Scientist: The target is a bacterial PIG-L family deacetylase: MVAAHPDDEVLGCGGTMARLAEEGHDVHVLILAEGLTSREIKRDRESKLSELNSLSNDANKANLSLGVKTVELYDFPDNRMDSIDRLDVIKVVERKIDVIGPSVIFTHFGNDLNVDHRITNDAVVTACRVYPNQVVEELFFFEVASSTEWQISPNFGSFQPNVYYKLSLQQMEKKKNALSIYESEMRPFPHARSIEAIEALGKWRGANIGYSFAEAFVVGRLIR

The starting nanobody is: QVQLQESGGGLVQAGGSLRLSCAKSGRGFIPSIMGWFRQAPGKEREFVAAIYWFSGRTNYADSVKGRFTILRDKGMNTAYLQMNSLEPEDTAVYYCAAREGITVTVGQDFFWGQGTQVTVSS

Predicted complex (target, then binder):
Amino acid sequence: MVAAHPDDEVLGCGGTMARLAEEGHDVHVLILAEGLTSREIKRDRESKLSELNSLSNDANKANLSLGVKTVELYDFPDNRMDSIDRLDVIKVVERKIDVIGPSVIFTHFGNDLNVDHRITNDAVVTACRVYPNQVVEELFFFEVASSTEWQISPNFGSFQPNVYYKLSLQQMEKKKNALSIYESEMRPFPHARSIEAIEALGKWRGANIGYSFAEAFVVGRLIR
Amino acid sequence: QVQLQESGGGLVQAGGSLRLSCAKSGRGFIPSIMGWFRQAPGKEREFVAAIYWFSGRTNYADSVKGRFTILRDKGMNTAYLQMNSLEPEDTAVYYCAAREGITVTVGQDFFWGQGTQVTVSS
Repeated sequence: MVAAHPDDEVLGCGGTMARLAEEGHDVHVLILAEGLTSREIKRDRESKLSELNSLSNDANKANLSLGVKTVELYDFPDNRMDSIDRLDVIKVVERKIDVIGPSVIFTHFGNDLNVDHRITNDAVVTACRVYPNQVVEELFFFEVASSTEWQISPNFGSFQPNVYYKLSLQQMEKKKNALSIYESEMRPFPHARSIEAIEALGKWRGANIGYSFAEAFVVGRLIR
Repeated sequence: QVQLQESGGGLVQAGGSLRLSCAKSGRGFIPSIMGWFRQAPGKEREFVAAIYWFSGRTNYADSVKGRFTILRDKGMNTAYLQMNSLEPEDTAVYYCAAREGITVTVGQDFFWGQGTQVTVSS
């Protein structure tokens, strides 16, 4: 699982990560950019470090509640990953692939309003390029509420899912509880980042395939 | 295996300057933070300065703020500590430290160099 910002991993894949962990898979999360830079600038001393530790603690709590095995955060500049060499982002993703040896990766859908989501998609796709010894056999792209659906670019297709992960009620509840741990990132309904809107999205994606709940993805590549 | 190699230490007169270097070697290690700690004889190791590898943000201990500057060169995999207006109280062994991404465990994530001696005479 590769996400640009803290909470993107839960918004896109929280129920699926819970399901996969329950099924006995090792789920690992990599978060590239820090969310604090765009929200508040405090002193560059211990109080700033304290705030960073609080956000990493929230990310750990949220993902551990889903059964995630490891969470790793990097410090790429929030909403400014386009100011960073693409190779630096790619190398971080490649390092994680080398250490974990994953067969499946989930990341952002590429046609997304947020520049960091687009850069993350590009870096993951590049890191998953077919070489001898590439271990990644399945690549999926997720949507993020208040970002993916806000993209209206005419040059790329919209998020049109062709893979669905069915969720139990308990898995959907775990997703909602994990988002509540990120309380500072959530907004009240009718905002797209509300618990109510996220539950409605889970029901809608379930209804697309005749089930109560699902999370939806676009296939990047499957090797069979 | 990751290795951190410090250099640039030595003897300097009070008010003088030194520049420490920390070169990272070894495959695959990508830091999120690099920094410097120091230990004077009979004292605990203390934080001096740190730089976030990708954002370029810096933190300094109050005792060195305004006198020391931390820099990094991503191309050379090297962090630098420019130490100006050195005082006898700055005498210590200076250790380079580096960490990959932030995980659950605090303090366990740092890789350490072997240290370089800085001596400031009056």

How does it sit?

Colleague: Numbering each chain sequentially, without an antibody scheme, CDR1 lies against target Y74. In CDR2, F54 rests among target Y74, D75, F76, D88 and V92, while S55 hydrogen-bonds to target D75. In CDR3, I102 pairs backbones with target L73. Binder R57, K74 and E100 form salt bridges with target E34, D88 and R95, respectively. All structures and outcomes here are computed predictions, not measurements.

Scientist: Will the target be bound less tightly after P31Q?

Colleague: No, more tightly in the prediction, so this mutant becomes the parent sequence, the best design so far and the basis for further replacements. Either residue at this CDR1 position only grazes target Y74. The pose shifts, and binder W53 and S55 gain backbone hydrogen bonds to target D75, while G28 and G101 lose theirs to target R95 and E72. Removing proline may let the loops settle differently.

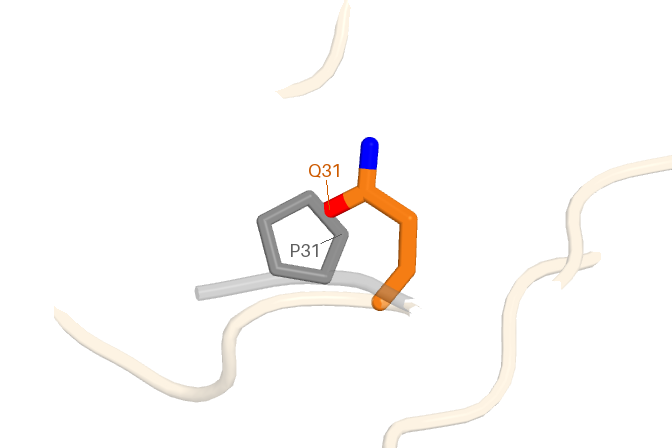
P31Q is shown with the old side chain gray and the new one orange; target residues, blue in other close-ups, are too distant to appear. Only one of the repeated predictions is pictured each time, with dashes for its possible hydrogen bonds; the text follows the consensus of the predictions, so the two can differ.

Scientist: Following Y52E/R57K/I102P, how does the binder compare with the parent sequence?

Colleague: It is predicted to bind far worse, with no reliable pose. In the parent's CDR2, Y52 lies against target L52 and D75, and R57 pairs with target E34. Glutamate could repel that aspartate, and proline, lacking an amide hydrogen, could disrupt I102's backbone pairing with target L73. The individual effects cannot be separated.

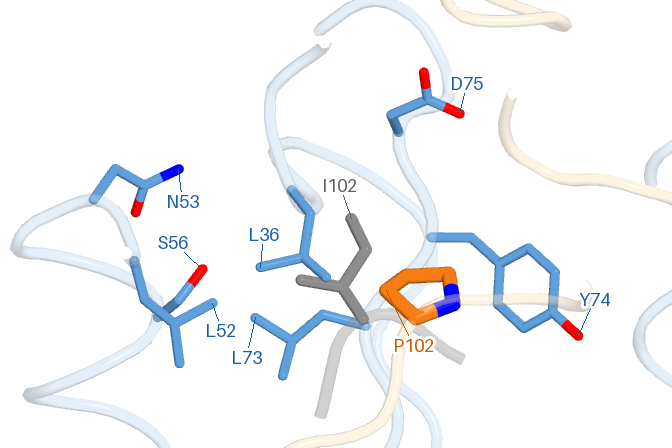
I102P is shown with target L36, S56, L73, Y74 and D75.

Scientist: Does the R57H mutant bind more tightly or more loosely than the parent sequence?

Colleague: Neither; its predicted binding is about the same, and R57 stays. Histidine trades the salt bridge to target E34 for a hydrogen bond and touches target T37, while binder G101 regains its bond to target E72. A full positive charge seems dispensable here.

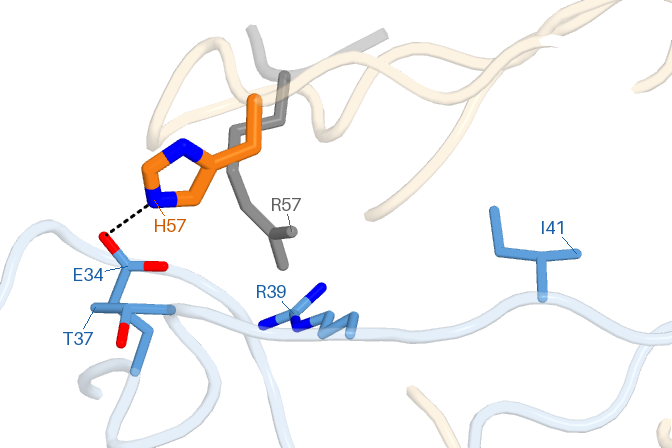
R57H is shown with target E34, T37, R39 and I41.

Scientist: Suppose G101F were present. Would this become a poorer binder?

Colleague: No, a better one by prediction, and F101 joins the parent sequence. This CDR3 glycine hardly reaches target L73, whereas phenylalanine lies against target E72 and Y74, plausibly covering surface that glycine leaves bare. The pose also shifts, taking binder E100 away from the like charge of target E72, though it loses a bond to target Y74. Framework E44 and R45 now reach target R43.

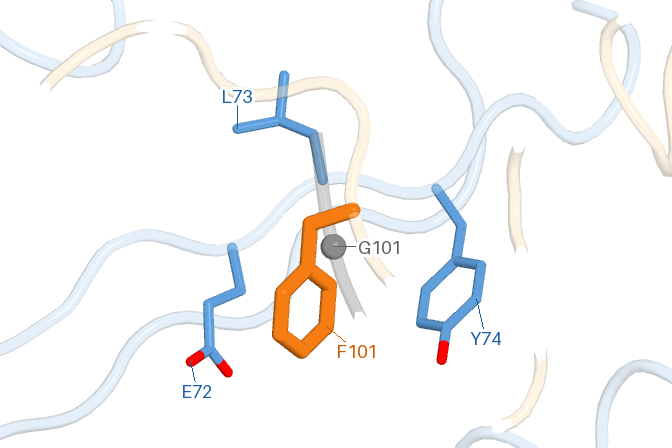
G101F is shown with target E72, L73 and Y74.

Scientist: Can the Y52R/F54W/S55P mutant out-bind the parent sequence?

Colleague: No, it is predicted to fall far short. Within CDR2, R52 gains salt bridges to target E34 and D75, but W54 gives up target D88 and V92 for I84, and P55 loses serine's backbone and side-chain hydrogen bonds to target D75. The pose moves too. Those losses may outweigh the new charge pairs, though no single replacement can be blamed.

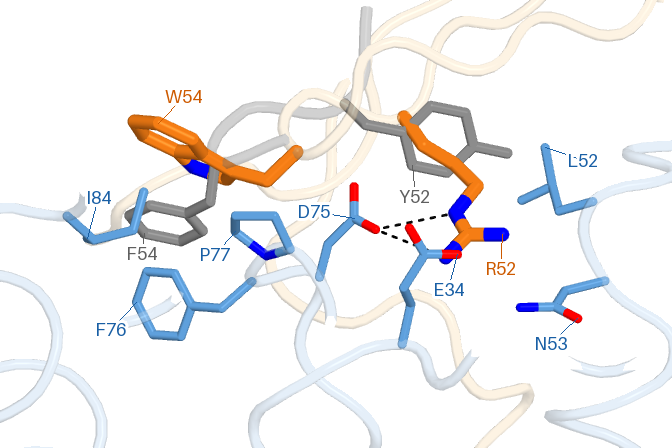
F54W and Y52R are shown with target E34, D75, F76, P77 and I84.

Scientist: Will the target be bound less tightly after S32F/N59W/G107P?

Colleague: Yes, far less tightly in the prediction, which yields no dependable pose. In the parent, S32 in CDR1 contacts target Y74, N59 in CDR2 contacts target I41, and G107 in CDR3 skims target K48. Two bulky rings might crowd the interface, and proline might distort CDR3, but the cause is unresolved.

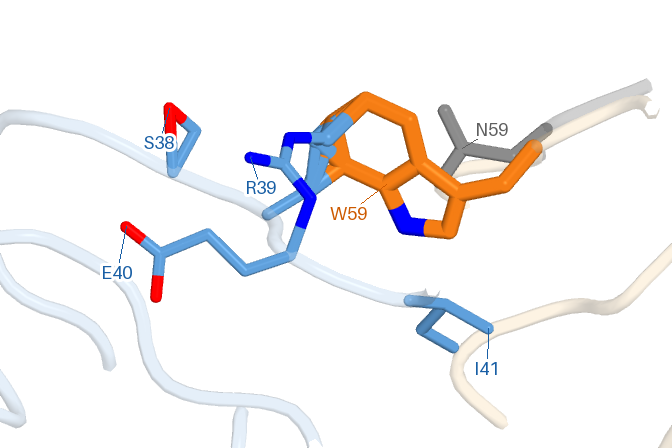
N59W is shown with target S38, R39, E40 and I41.

Scientist: Following I33S/Y52K/Q108L, how does binding compare with the parent sequence?

Colleague: It is predicted to be worse. Position 33 in CDR1 only brushes target L49 either way, and position 108 in CDR3 goes from grazing target K48 to resting on target S50. K52 swaps tyrosine's contacts with target E51 for salt bridges to target E34 and D75, and in the shifted pose binder I30 leaves target V92. Again, added salt bridges do not ensure a gain.

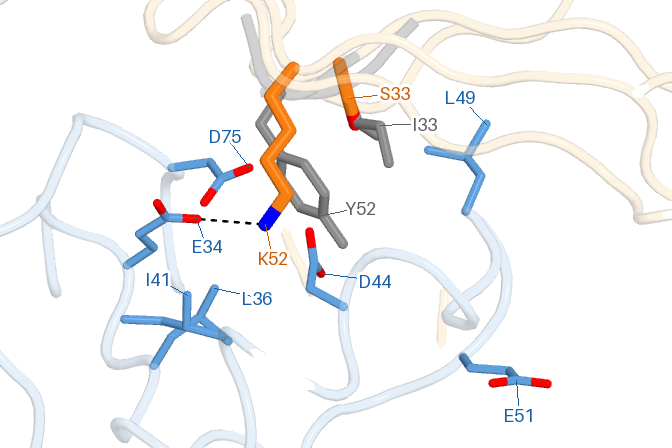
Y52K and I33S are shown with target E34, L49, E51 and D75.

Scientist: Does the G107R mutant hold the target more tightly or more loosely?

Colleague: More loosely, according to the prediction. Where glycine scarcely meets target K48, arginine puts a positive charge beside it, so repulsion is a likely cause. Binder T103 gains contacts with target S56 and N60, while the framework loses those with target R43 and S47.

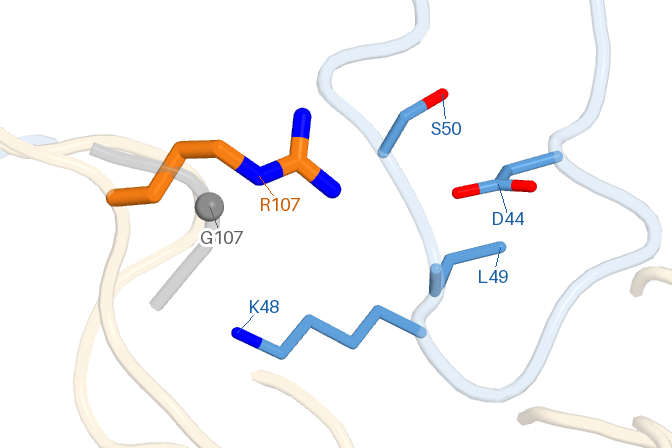
G107R is shown with target D44, K48, L49 and S50.

Scientist: Suppose N59R were present. Would binding suffer?

Colleague: No, it is expected to be about as good, and N59 stays. Arginine leaves target I41 and only grazes target K48. As the pose shifts, the framework contacts with target R43 and S47 go, but binder T103 and T105 pair backbones with target L73 and V71, which may compensate.

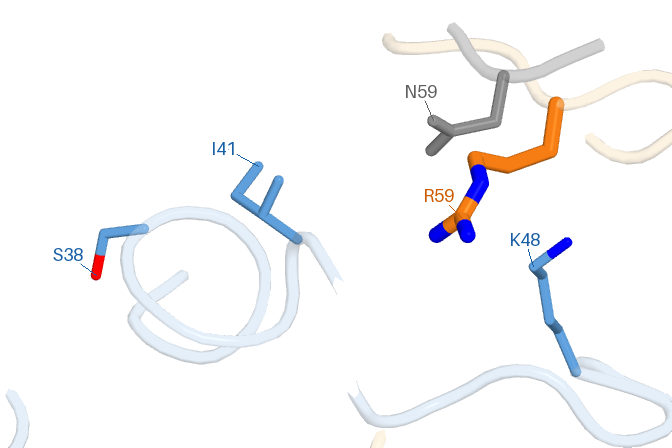
N59R is shown with target S38, I41 and K48.

Scientist: Can the F101P mutant out-bind the parent sequence?

Colleague: No, its predicted binding falls far short, and no trustworthy pose emerges. Proline removes the ring lying against target E72 and Y74. It may also bend the backbone just where neighbouring I102 pairs with the target's strand.

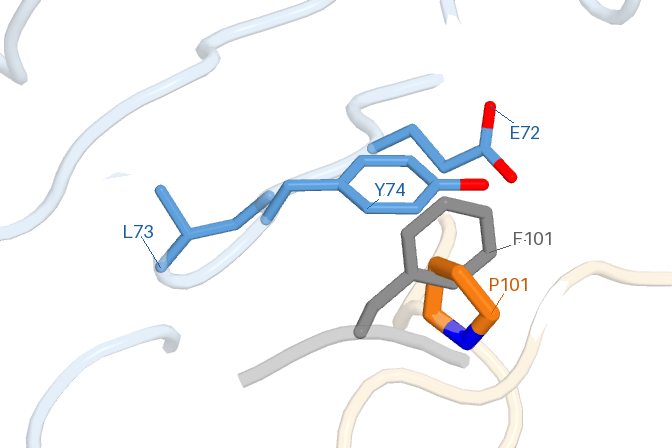
F101P is shown with target E72, L73 and Y74.

Scientist: Will the target be bound less tightly after Y52G/F54Y/G56L?

Colleague: No, more tightly as modelled, and all three CDR2 replacements enter the parent sequence. Y54 keeps a ring against target Y74 and F76, reaches target I84, and hydrogen-bonds to target D88 and, through its backbone, D75. G52 gives up tyrosine's contacts with target E51, while position 56, previously without a steady contact, just brushes target D75. The pose shifts, adding a salt bridge from binder K74 to target D85. The new hydroxyl is an appealing explanation, but its contribution is not isolated.

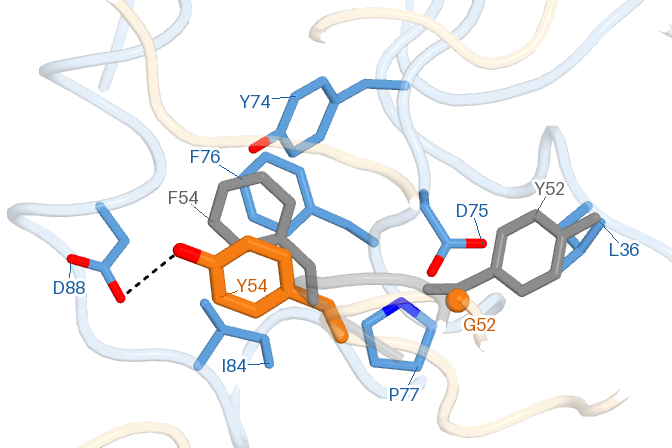
F54Y and Y52G are shown with target Y74, D75, F76, I84 and D88.

Scientist: Following R99F, how does the binder compare with the parent sequence?

Colleague: Its predicted binding is worse. Neither residue at this CDR3 position makes a steady target contact, so direct contacts don't explain it. Binder W53 and Y54 lose their backbone bonds to target D75, suggesting that arginine helps position the loops.

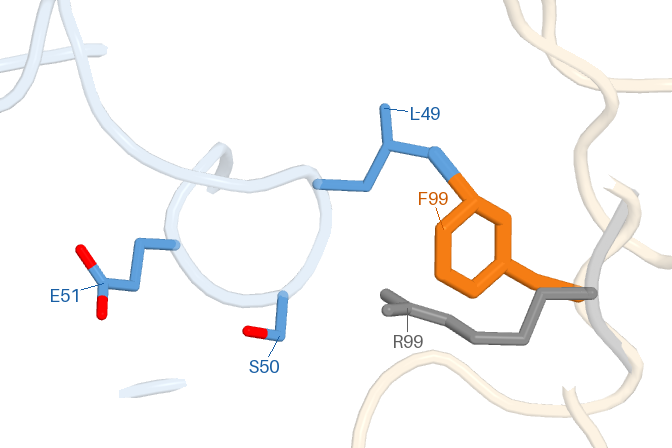
R99F is shown with target L49, S50 and E51.

Scientist: Does the Y54N mutant bind more tightly or more loosely?

Colleague: Far more loosely by prediction, without a credible pose. Asparagine can form hydrogen bonds, but is probably too small and polar to replace a ring nestled among target Y74, F76, I84 and D88.

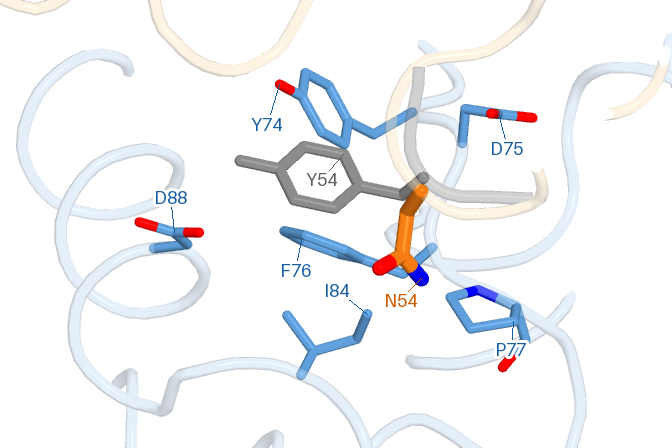
Y54N is laid onto the parent's pose beside target Y74, D75, F76, I84 and D88.

Scientist: Suppose S55D were present. Would this become a poorer binder?

Colleague: Yes, a poorer one in the prediction. Serine holds target D75 through both backbone and side chain. Aspartate keeps only part of the backbone bonding and sets a negative charge beside that carboxylate, probably replacing a hydroxyl's attraction with repulsion.

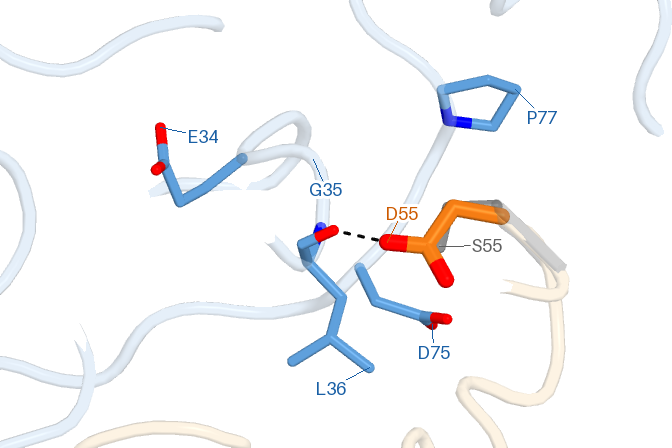
S55D is shown with target E34, L36, D75 and P77.

Scientist: Which design is best overall?

Colleague: The one carrying P31Q/Y52G/F54Y/G56L/G101F. It is predicted to bind far better than the start, with moderate confidence in its interface. Its sequence is: QVQLQESGGGLVQAGGSLRLSCAKSGRGFIQSIMGWFRQAPGKEREFVAAIGWYSLRTNYADSVKGRFTILRDKGMNTAYLQMNSLEPEDTAVYYCAAREFITVTVGQDFFWGQGTQVTVSS

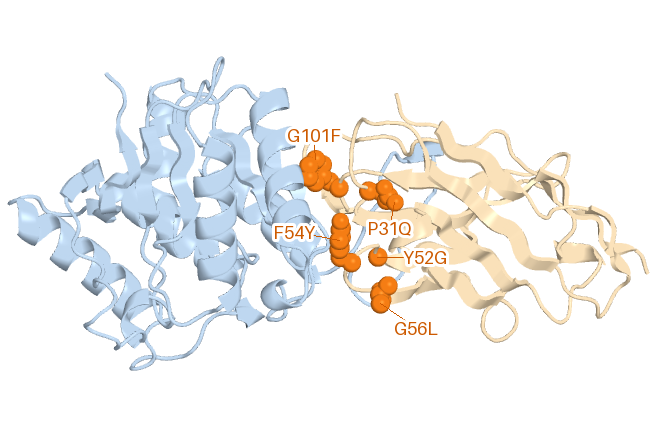
The whole final complex shows the target in pale blue and the binder in pale orange, with side chains that differ from the start as orange spheres.

Scientist: What does this target want from a binder?

Colleague: The predictions favor a grip along target residues 70 to 76. Binder I102, T103 and T105 pair backbones with the strand at target L73 and V71, CDR1 holds target Y74, and CDR2 surrounds target D75. The preferred binder side chains are an aromatic ring at 54, tyrosine in the best design, phenylalanine at 101, a small neutral hydrogen-bond donor at 55, and glutamine over proline at 31. Binder R57, K74 and E100 complement nearby target charges, although histidine also serves at 57, and R99 seems worth keeping despite its lack of steady contact.

They disfavor losing the ring at 54, proline at 101, and like charges beside target D75 or K48. Charged residues at binder position 52 and prolines at 55, 102 or 107 also deserve caution, though that evidence comes only from combined replacements.